# Reviewing a minibinder against a Victivallales DUF1320 protein

The site on this target, a DUF1320 domain-containing protein from Victivallales, poses a mixed chemical problem. Hydrophobic side chains from a helix and a loop form a patch beside a stretch rich in arginine, lysine and glutamate. A binder has to cover the nonpolar surface while accommodating the charges next to it. The structures and binding effects described here are all computed, not measured, and may be mistaken.

Target sequence: MYTTLEAFERRLGRAYCEIYATDAPRALADLATAQAEIDGKLARRYAVPLTGQIAGSLAAEWQLVLASELAFGNTASGDLPAKLQKRIDEVRKQLEAAASGDMLLPDAAESAETGATFIASDPPVFGRKNMKGY

Starting minibinder, 78 residues: SSEIAELLKELQKAVEELKAQGNEDAPQYSFARFMIPQLVSYIFEDEDDEEADEEDKERIKKLIELVLEYIKKVLAAQ

Predicted structure:
Amino acid sequence: MYTTLEAFERRLGRAYCEIYATDAPRALADLATAQAEIDGKLARRYAVPLTGQIAGSLAAEWQLVLASELAFGNTASGDLPAKLQKRIDEVRKQLEAAASGDMLLPDAAESAETGATFIASDPPVFGRKNMKGY
Amino acid sequence: SSEIAELLKELQKAVEELKAQGNEDAPQYSFARFMIPQLVSYIFEDEDDEEADEEDKERIKKLIELVLEYIKKVLAAQ
């Protein structure tokens, strides 16, 4: 988990009690769902969960915003505050950019499965071994 | 707000120095280039939001400081 239940409570303020009341397990489940979306989108490029200071700070904000979307989506109206909708759009743009490589996460560990190495690498590039296998 | 604006100016200068060194392939350049416009838009938005504003400002300040630290390490390695 990139953020905490306490941070989520602070983010939602008064809305937290209106949405979840005393149902902390449901709030934690929404946080977990948000993390699964982040990790699922990034697993091709990065080791997940993300652990770098920059990457982790950004992922904490992503988790808070995406969990807030889930929180308001479960209200009777389903309406999202306009400020939250704008933040969701920004977060989704950042996530897609990170997943595509348009925005690199400078301190995230590379995914072991891809061998993509734009994060620090030793002088011999492992991709040369893969090319040799052709 | 004034403190964050000064940090953003430092970040923009650091990004230009990375470009001038030909370090456009650095992950720090890629991250900062993508994020700076979004941070500028977010900071200069005209919404009143008292409590979230303070917590968000501190988070943004720390993010900018971390990115600057990482860029400065790349600049010093030249």
């Amino acid at each position: 988990m990139y953020t905490t239940l306490e941070a989520f409570e602070r983010r939602l303020g008064r809305a937290y009690c209106e949405i979840y009341a005393t149902d902390a397990p449901r709030a934690l489940a929404d946080l977990a769902t948000a993390q699964a979306e982040i990790d699922g989108k990034l697993a091709r490029r990065y080791a997940v969960p993300l652990t770098g200071q920059i990457a982790g700070s950004l992922a904490a904000e992503w988790q808070l915003v995406l969990a807030s979307e889930l929180a308001f989506g479960n209200t009777a109206s389903g309406d999202l505050p306009a400020k939250l909708q704008k933040r969701i759009d920004e977060v989704r743009k950042q996530l897609e950019a990170a997943a595509s490589g348009d925005m690199l996460l400078p301190d995230a560990a590379e995914s072991a499965e891809t061998g993509a190495t734009f994060i620090a690498s030793d002088p011999p590039v492992f991709g040369r071994k893969n090319m040799k296998g052709y | 707000s004034s403190e964050i604006a000064e940090l953003l100016k430092e970040l923009q200068k650091a990004v230009e120095e990375l470009k001038a060194q030909g370090n456009e392939d650095a992950p720090q350049y890629s991250f900062a280039r993508f994020m700076i416009p979004q941070l500028v838009s977010y900071i200069f938005e005209d919404e009143d939001d008292e409590e979230a504003d303070e917590e968000d400002k501190e988070r943004i300040k720390k993010l900018i400081e971390l990115v600057l630290e990482y860029i400065k390490k790349v600049l010093a390695a030249q």

At the start, the binder's second helix lays P27, F31, F34 and M35 across the target's hydrophobic surface, which includes I54, L58 and the loop from M103 to P106. From the third helix, binder L66, V67 and Y70 gather around target I54. Acidic binder residues pair with target R10, R11, K83 and K86. Each round mutates the running best and is judged against it.

## Round 1: M35L

Next to the running best, the M35L variant is predicted to bind the target worse. In the binder's second helix, M35 rests against target Q94 and M103, whereas leucine only grazes L58 and Q94. Binder P27, Q28 and S30 also lose packing against the target loop, despite some new contacts from F34 and D46. The shorter, branched leucine probably cannot reach where methionine does. M35 stays.

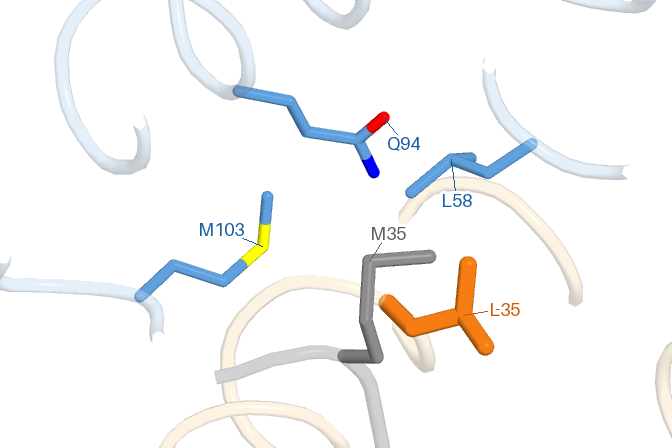
M35L near target L58, Q94 and M103, with the old side chain in gray, the new one in orange and target residues in blue. Throughout, dashed lines are the polar contacts of just the one model drawn; some don't hold up in repeat predictions, and the text doesn't count them.

## Round 2: D49E

What is modeled here is D49E, and it appears to impair binding. Binder D49, in the loop between the second and third helices, forms a salt bridge with target K83. Glutamate keeps that bridge and adds packing against the lysine. The contacts do not explain the loss, and D49 is retained.

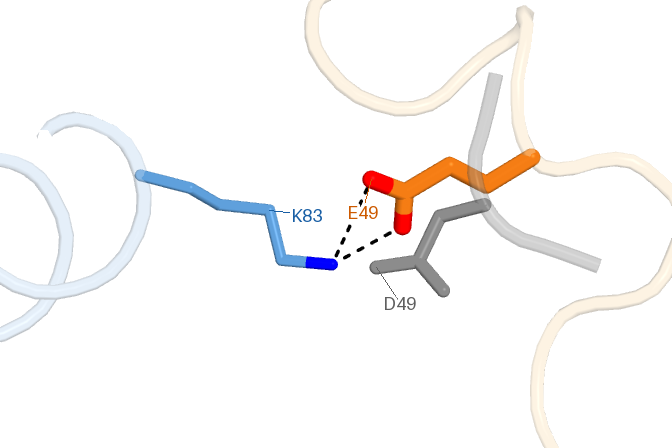
D49E beside target K83.

## Round 3: Q28A/M35Q/Y70D

For binding to the target, Q28A/M35Q/Y70D is predicted to be detrimental. In the binder's second helix, A28 keeps little of the glutamine's contact with target P106, while Q35 still lies against Q94 and M103 and adds a hydrogen bond to Q94. In the third helix, D70 retains target I54 but loses D107.

The binder shifts, with S30 letting go of target L104 and F31 of target M103. A weaker hold on the loop is a plausible cause, but no single mutation can be blamed. All three are dropped.

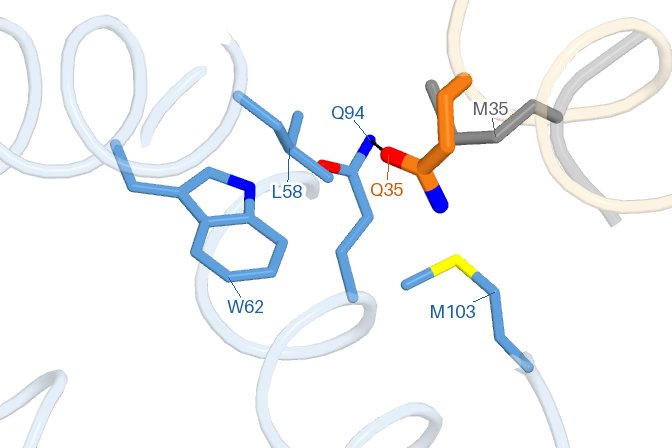
M35Q, one of this round's mutations, among target L58, W62, Q94 and M103.

## Round 4: R59F

With R59F, the modeled association with the target improves. In the binder's third helix, R59 forms a salt bridge with target E61 but also sits near the like charge of target R11. Phenylalanine gives up the bridge and lies against target L58 and E61. Binder E55 now pairs with R11 in place of D56, and binder F31 and Y42 gain contact with target L104 and E90, respectively.

Covering more hydrophobic surface while removing a repulsion probably outweighs the lost ion pair. R59F enters the running best.

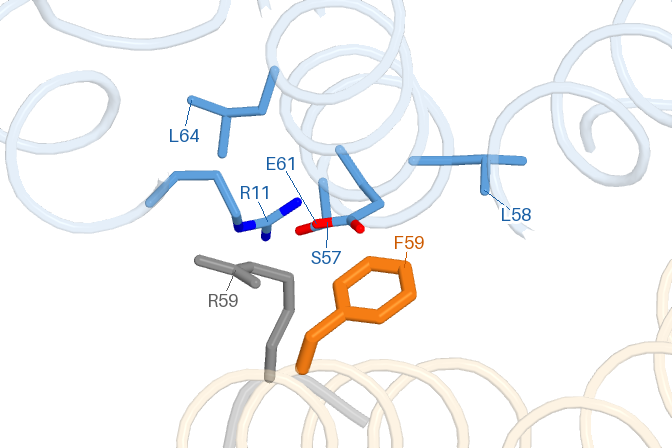
R59F with target R11, S57, L58, E61 and L64.

## Round 5: Y70L

In the Y70L variant, the predicted interaction with the target is preserved. Binder Y70, in the third helix, touches target I54 and D107 and hydrogen-bonds to the latter. Leucine keeps I54 and trades D107 for P106, while binder Q28 and F31 each lose some contact with the target loop. The hydrogen bond therefore seems dispensable, at least when nonpolar contact replaces it. The running best keeps Y70.

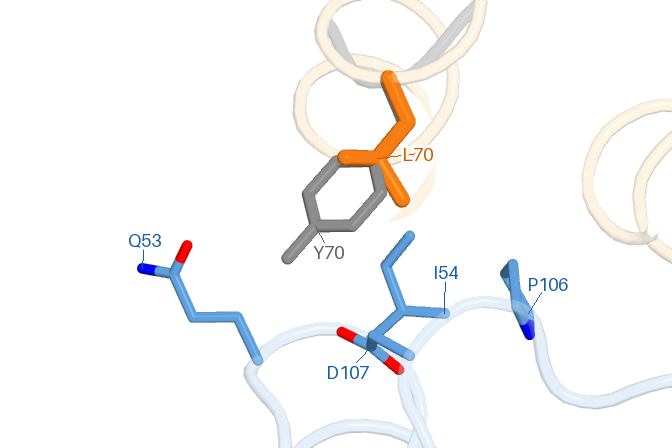
Y70L with target Q53, I54, P106 and D107.

## Round 6: Q21R

The Q21R variant is expected to bind about as well as the running best. Position 21 lies in the binder's first helix, and neither glutamine nor arginine makes lasting contact with the target. The added charge apparently has nothing to act on, and it is not carried forward.

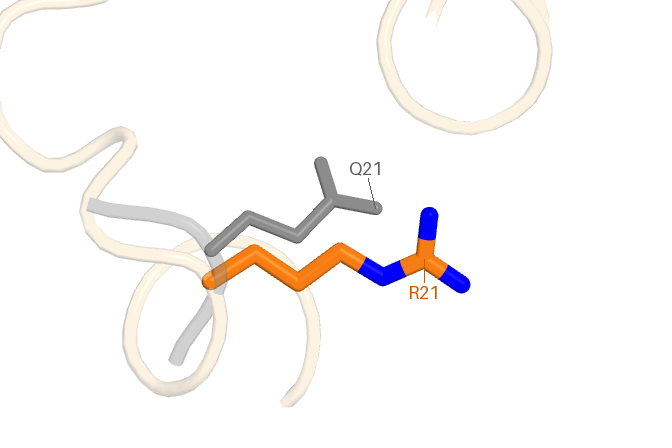
Q21R, with no target residue close enough to be drawn.

## Round 7: E55D

Modeling E55D appears to leave binding unaffected. Binder E55, in the third helix, forms a salt bridge with target R11, while the shorter aspartate only brushes R10. That particular bridge seems to matter little, perhaps because a negative charge remains near both arginines. E55 stays for this round.

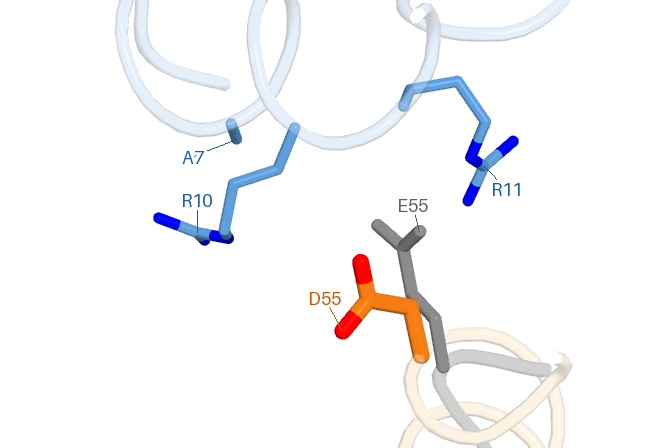
E55D near target A7, R10 and R11.

## Round 8: P27F

P27F is computed to be strongly detrimental to binding. Early in the binder's second helix, P27 sits against target L104 and P106, and phenylalanine touches the same residues. The losses are elsewhere: binder F31 leaves target L104, binder D56 loses a salt bridge with target K83, and binder Y70 loses its hydrogen bond to target D107.

The larger ring may unseat the binder, or proline's rigid backbone may be needed to shape the start of the helix. P27 is kept.

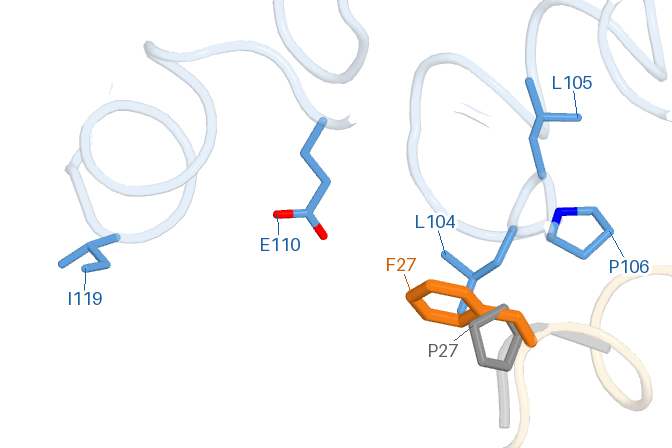
P27F with target L104, L105, P106, E110 and I119.

## Round 9: E55K

With E55K, the predicted association deteriorates. The binder's salt bridge with target R11 gives way to a lysine close to the positive charge of target R10. Binder Y42 gains a hydrogen bond to target R87 but loses E90, and binder F31 loses target L104. Since aspartate is tolerated here even without the bridge, repulsion is a likelier cause than the missing ion pair. The mutation is discarded.

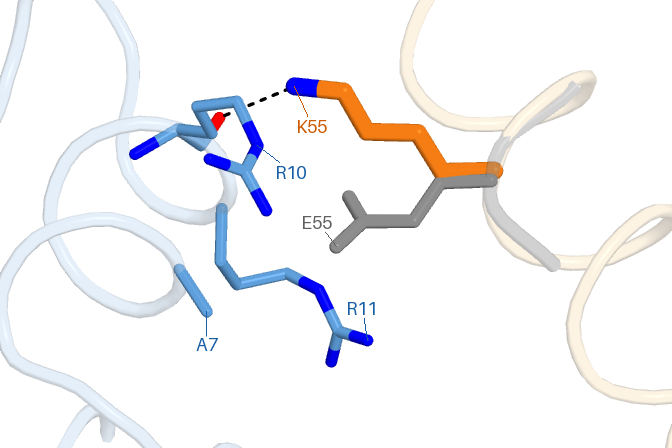
E55K near target A7, R10 and R11.

## Round 10: F31Y/Y42N/D53E

In the F31Y/Y42N/D53E variant, the predicted interaction is greatly weakened. The model cannot place this binder reliably, so only the old contacts are informative. In the binder's second helix, F31 nestles among target I54, L58 and M103 through P106, and Y42 lies against R87 and E90 with a hydrogen bond to Q94. Binder D53, in a loop, just reaches target K83.

A hydroxyl at position 31 could be costly in such nonpolar surroundings, and asparagine at 42 removes a broad ring. Their effects cannot be separated, and none of the mutations is kept.

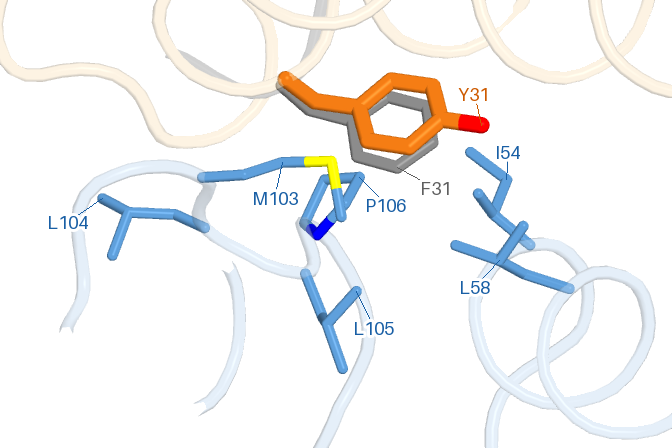
F31Y, one of this round's mutations, with target I54, L58 and M103 through P106.

## Round 11: Y42F/E47R/L66W

Next to the running best, Y42F/E47R/L66W is predicted to bind far worse. Again, no trustworthy placement emerges. Y42F removes the hydroxyl from a binder residue that hydrogen-bonds to target Q94. Binder E47, also in the second helix, has no persistent contact, but arginine would bring positive charge toward a basic part of the target. In the third helix, tryptophan may be too large for the spot that L66 fills against target Q53 and I54. Any of these could contribute, and the set is dropped.

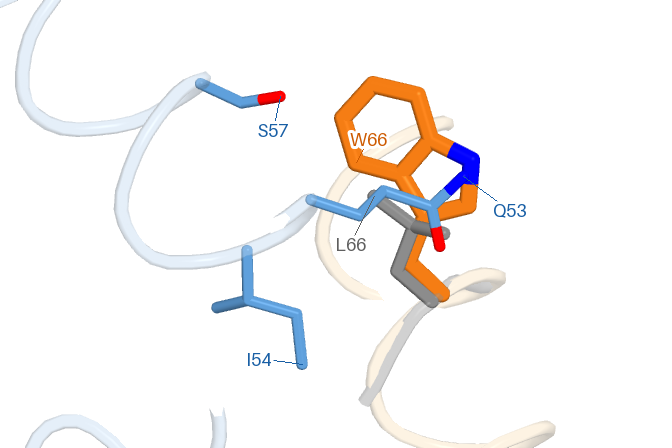
L66W, one of this round's mutations, beside target Q53, I54 and S57.

## Round 12: S30N/E55D/Y70H

The modeled combination S30N/E55D/Y70H appears to enhance binding. In the binder's second helix, S30 touches target L104 and hydrogen-bonds to its backbone. Asparagine keeps both interactions and also bonds to the backbone of target D102. Binder D55 holds the salt bridge with target R11 this time, and H70 keeps target I54 while giving up D107. Binder F31 and Y42 lose contact with target L104 and E90, respectively.

An amide suits the exposed backbone of a loop, and E55D alone is neutral, but neither N30 nor H70 is isolated here. All three mutations join the running best.

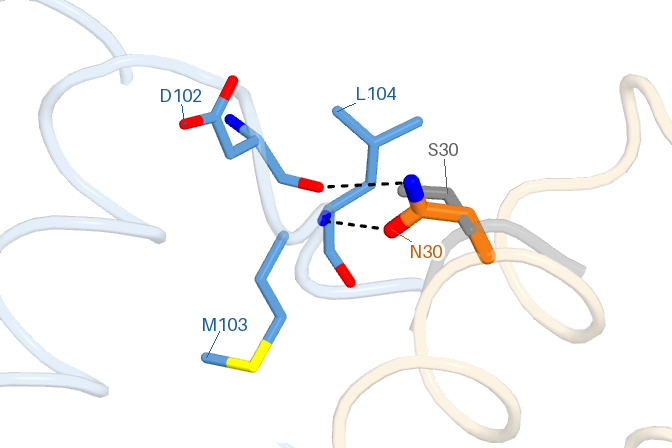
S30N, one of this round's mutations, beside target D102, M103 and L104.

## Round 13: I4L/N30S/A52V

For predicted binding, I4L/N30S/A52V is neutral. Binder position 4, in the first helix, stays off the interface, and valine at loop position 52 loses alanine's faint contact with target K83. Restoring binder S30 removes the backbone hydrogen bond to target D102 but keeps the one to L104, and binder F31 regains contact with L104.

This argues against crediting the previous gain to N30 alone, although the accompanying mutations could mask an effect. The running best is unchanged.

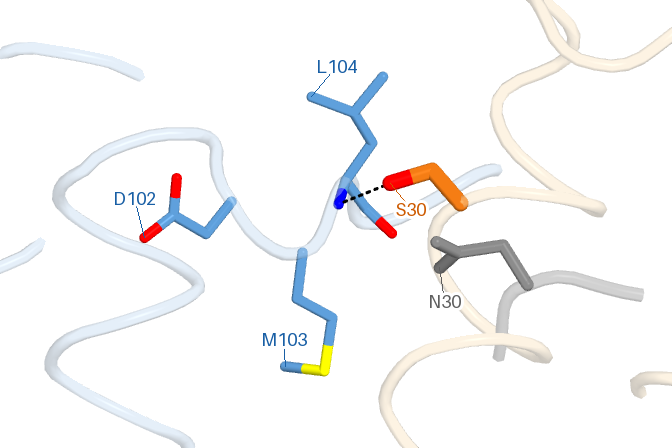
N30S, one of this round's mutations, beside target D102, M103 and L104.

## Round 14: A14L

With A14L, the computed association seems to hold. Neither side chain at this position in the binder's first helix engages the target, so the extra hydrophobic bulk presumably has no target surface to cover. A14 stays.

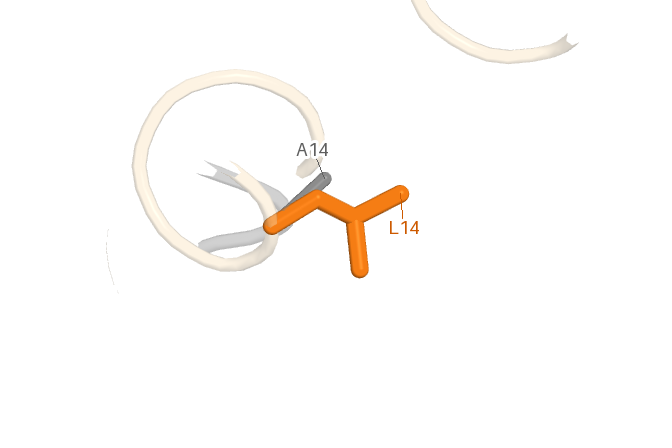
A14L, with no target residue near enough to be shown.

## Round 15: A26Y

In the A26Y variant, the modeled interaction is maintained. Binder A26, in the loop before the second helix, has no stable contact, while tyrosine reaches target P123. This contact lies outside the main patch and may be too exposed to add much. It is not adopted.

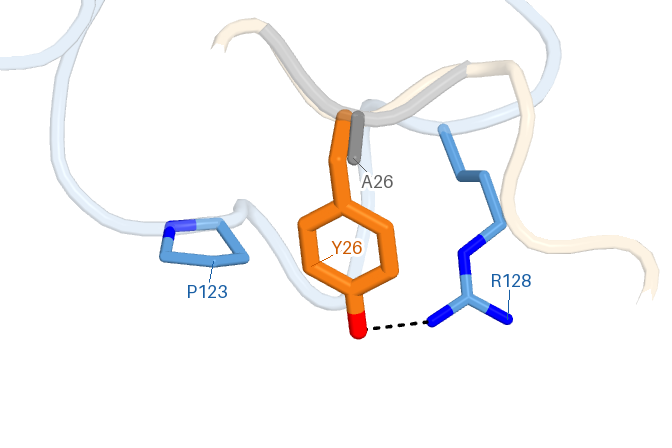
A26Y near target P123 and R128, with the old binder laid onto the new pose.

## Round 16: L63M

The L63M variant is predicted to bind the target about equally well. In the binder's third helix, L63 only skims target I54, whereas methionine settles against S57 and L58. The closer packing brings no clear gain, possibly because ordering a flexible side chain has its own cost. L63 remains.

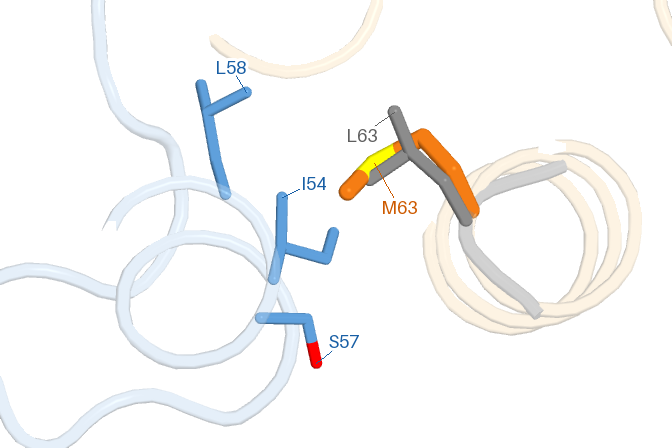
L63M with target I54, S57 and L58.

## Round 17: Q38V

When Q38V is modeled, it appears to strengthen binding. Binder Q38, in the second helix, lies against target Q94 and hydrogen-bonds to it. Valine keeps the packing without the bond. Meanwhile, binder Y42 gains contact with target E61, and binder D46 forms salt bridges with target K83 and R87. The smaller side chain may let this end of the helix settle closer to the target's charged residues. Q38V is carried forward.

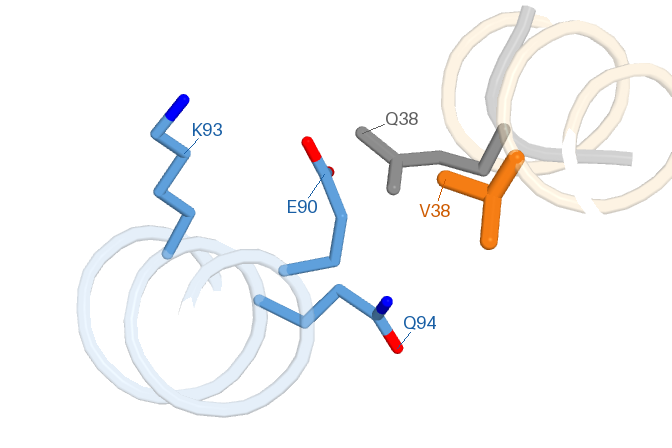
Q38V with target E90, K93 and Q94.

## The resulting design

The best design overall carries S30N/Q38V/E55D/R59F/Y70H. It is predicted to bind far better than the starting minibinder, and its interface is modeled with confidence.

Final sequence: SSEIAELLKELQKAVEELKAQGNEDAPQYNFARFMIPVLVSYIFEDEDDEEADEDDKEFIKKLIELVLEHIKKVLAAQ

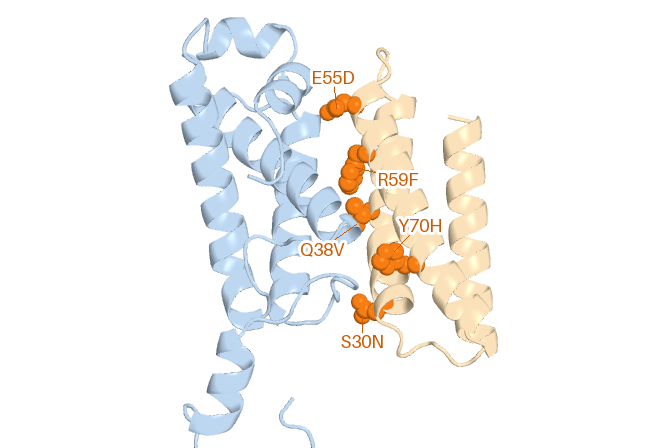
The whole final complex, with the target in pale blue, the binder in pale orange and the side chains that differ from the start as orange spheres.

## What this target wants from a binder

The predictions favor nonpolar coverage of target I54, L58 and M103 through P106. Binder F31 sits at the center, supported by P27, F34 and M35, with L66 and V67 against target I54. Single mutations support proline over phenylalanine at 27, methionine over leucine at 35, phenylalanine over arginine at 59 and valine over glutamine at 38. The case for F31, Y42 and L66 is less direct, since they are changed only in combinations.

At binder position 30, the models accept either serine or asparagine, both of which hydrogen-bond to the target loop's backbone. Position 70 touches target I54 in every variant and need not bond to D107. Around target R11, K83 and R87, the predictions favor an acidic binder surface, supplied by E45, D46, D49, D53, D55 and D56, with aspartate preferred to glutamate at 49.

The changes to avoid, on these predictions, are positive charge near target R10 and R11, a bulky ring at binder position 27, and substitutions that loosen the hold on the target loop. The mutations tried in the binder's first helix, and the added reach to target P123, bring no predicted benefit.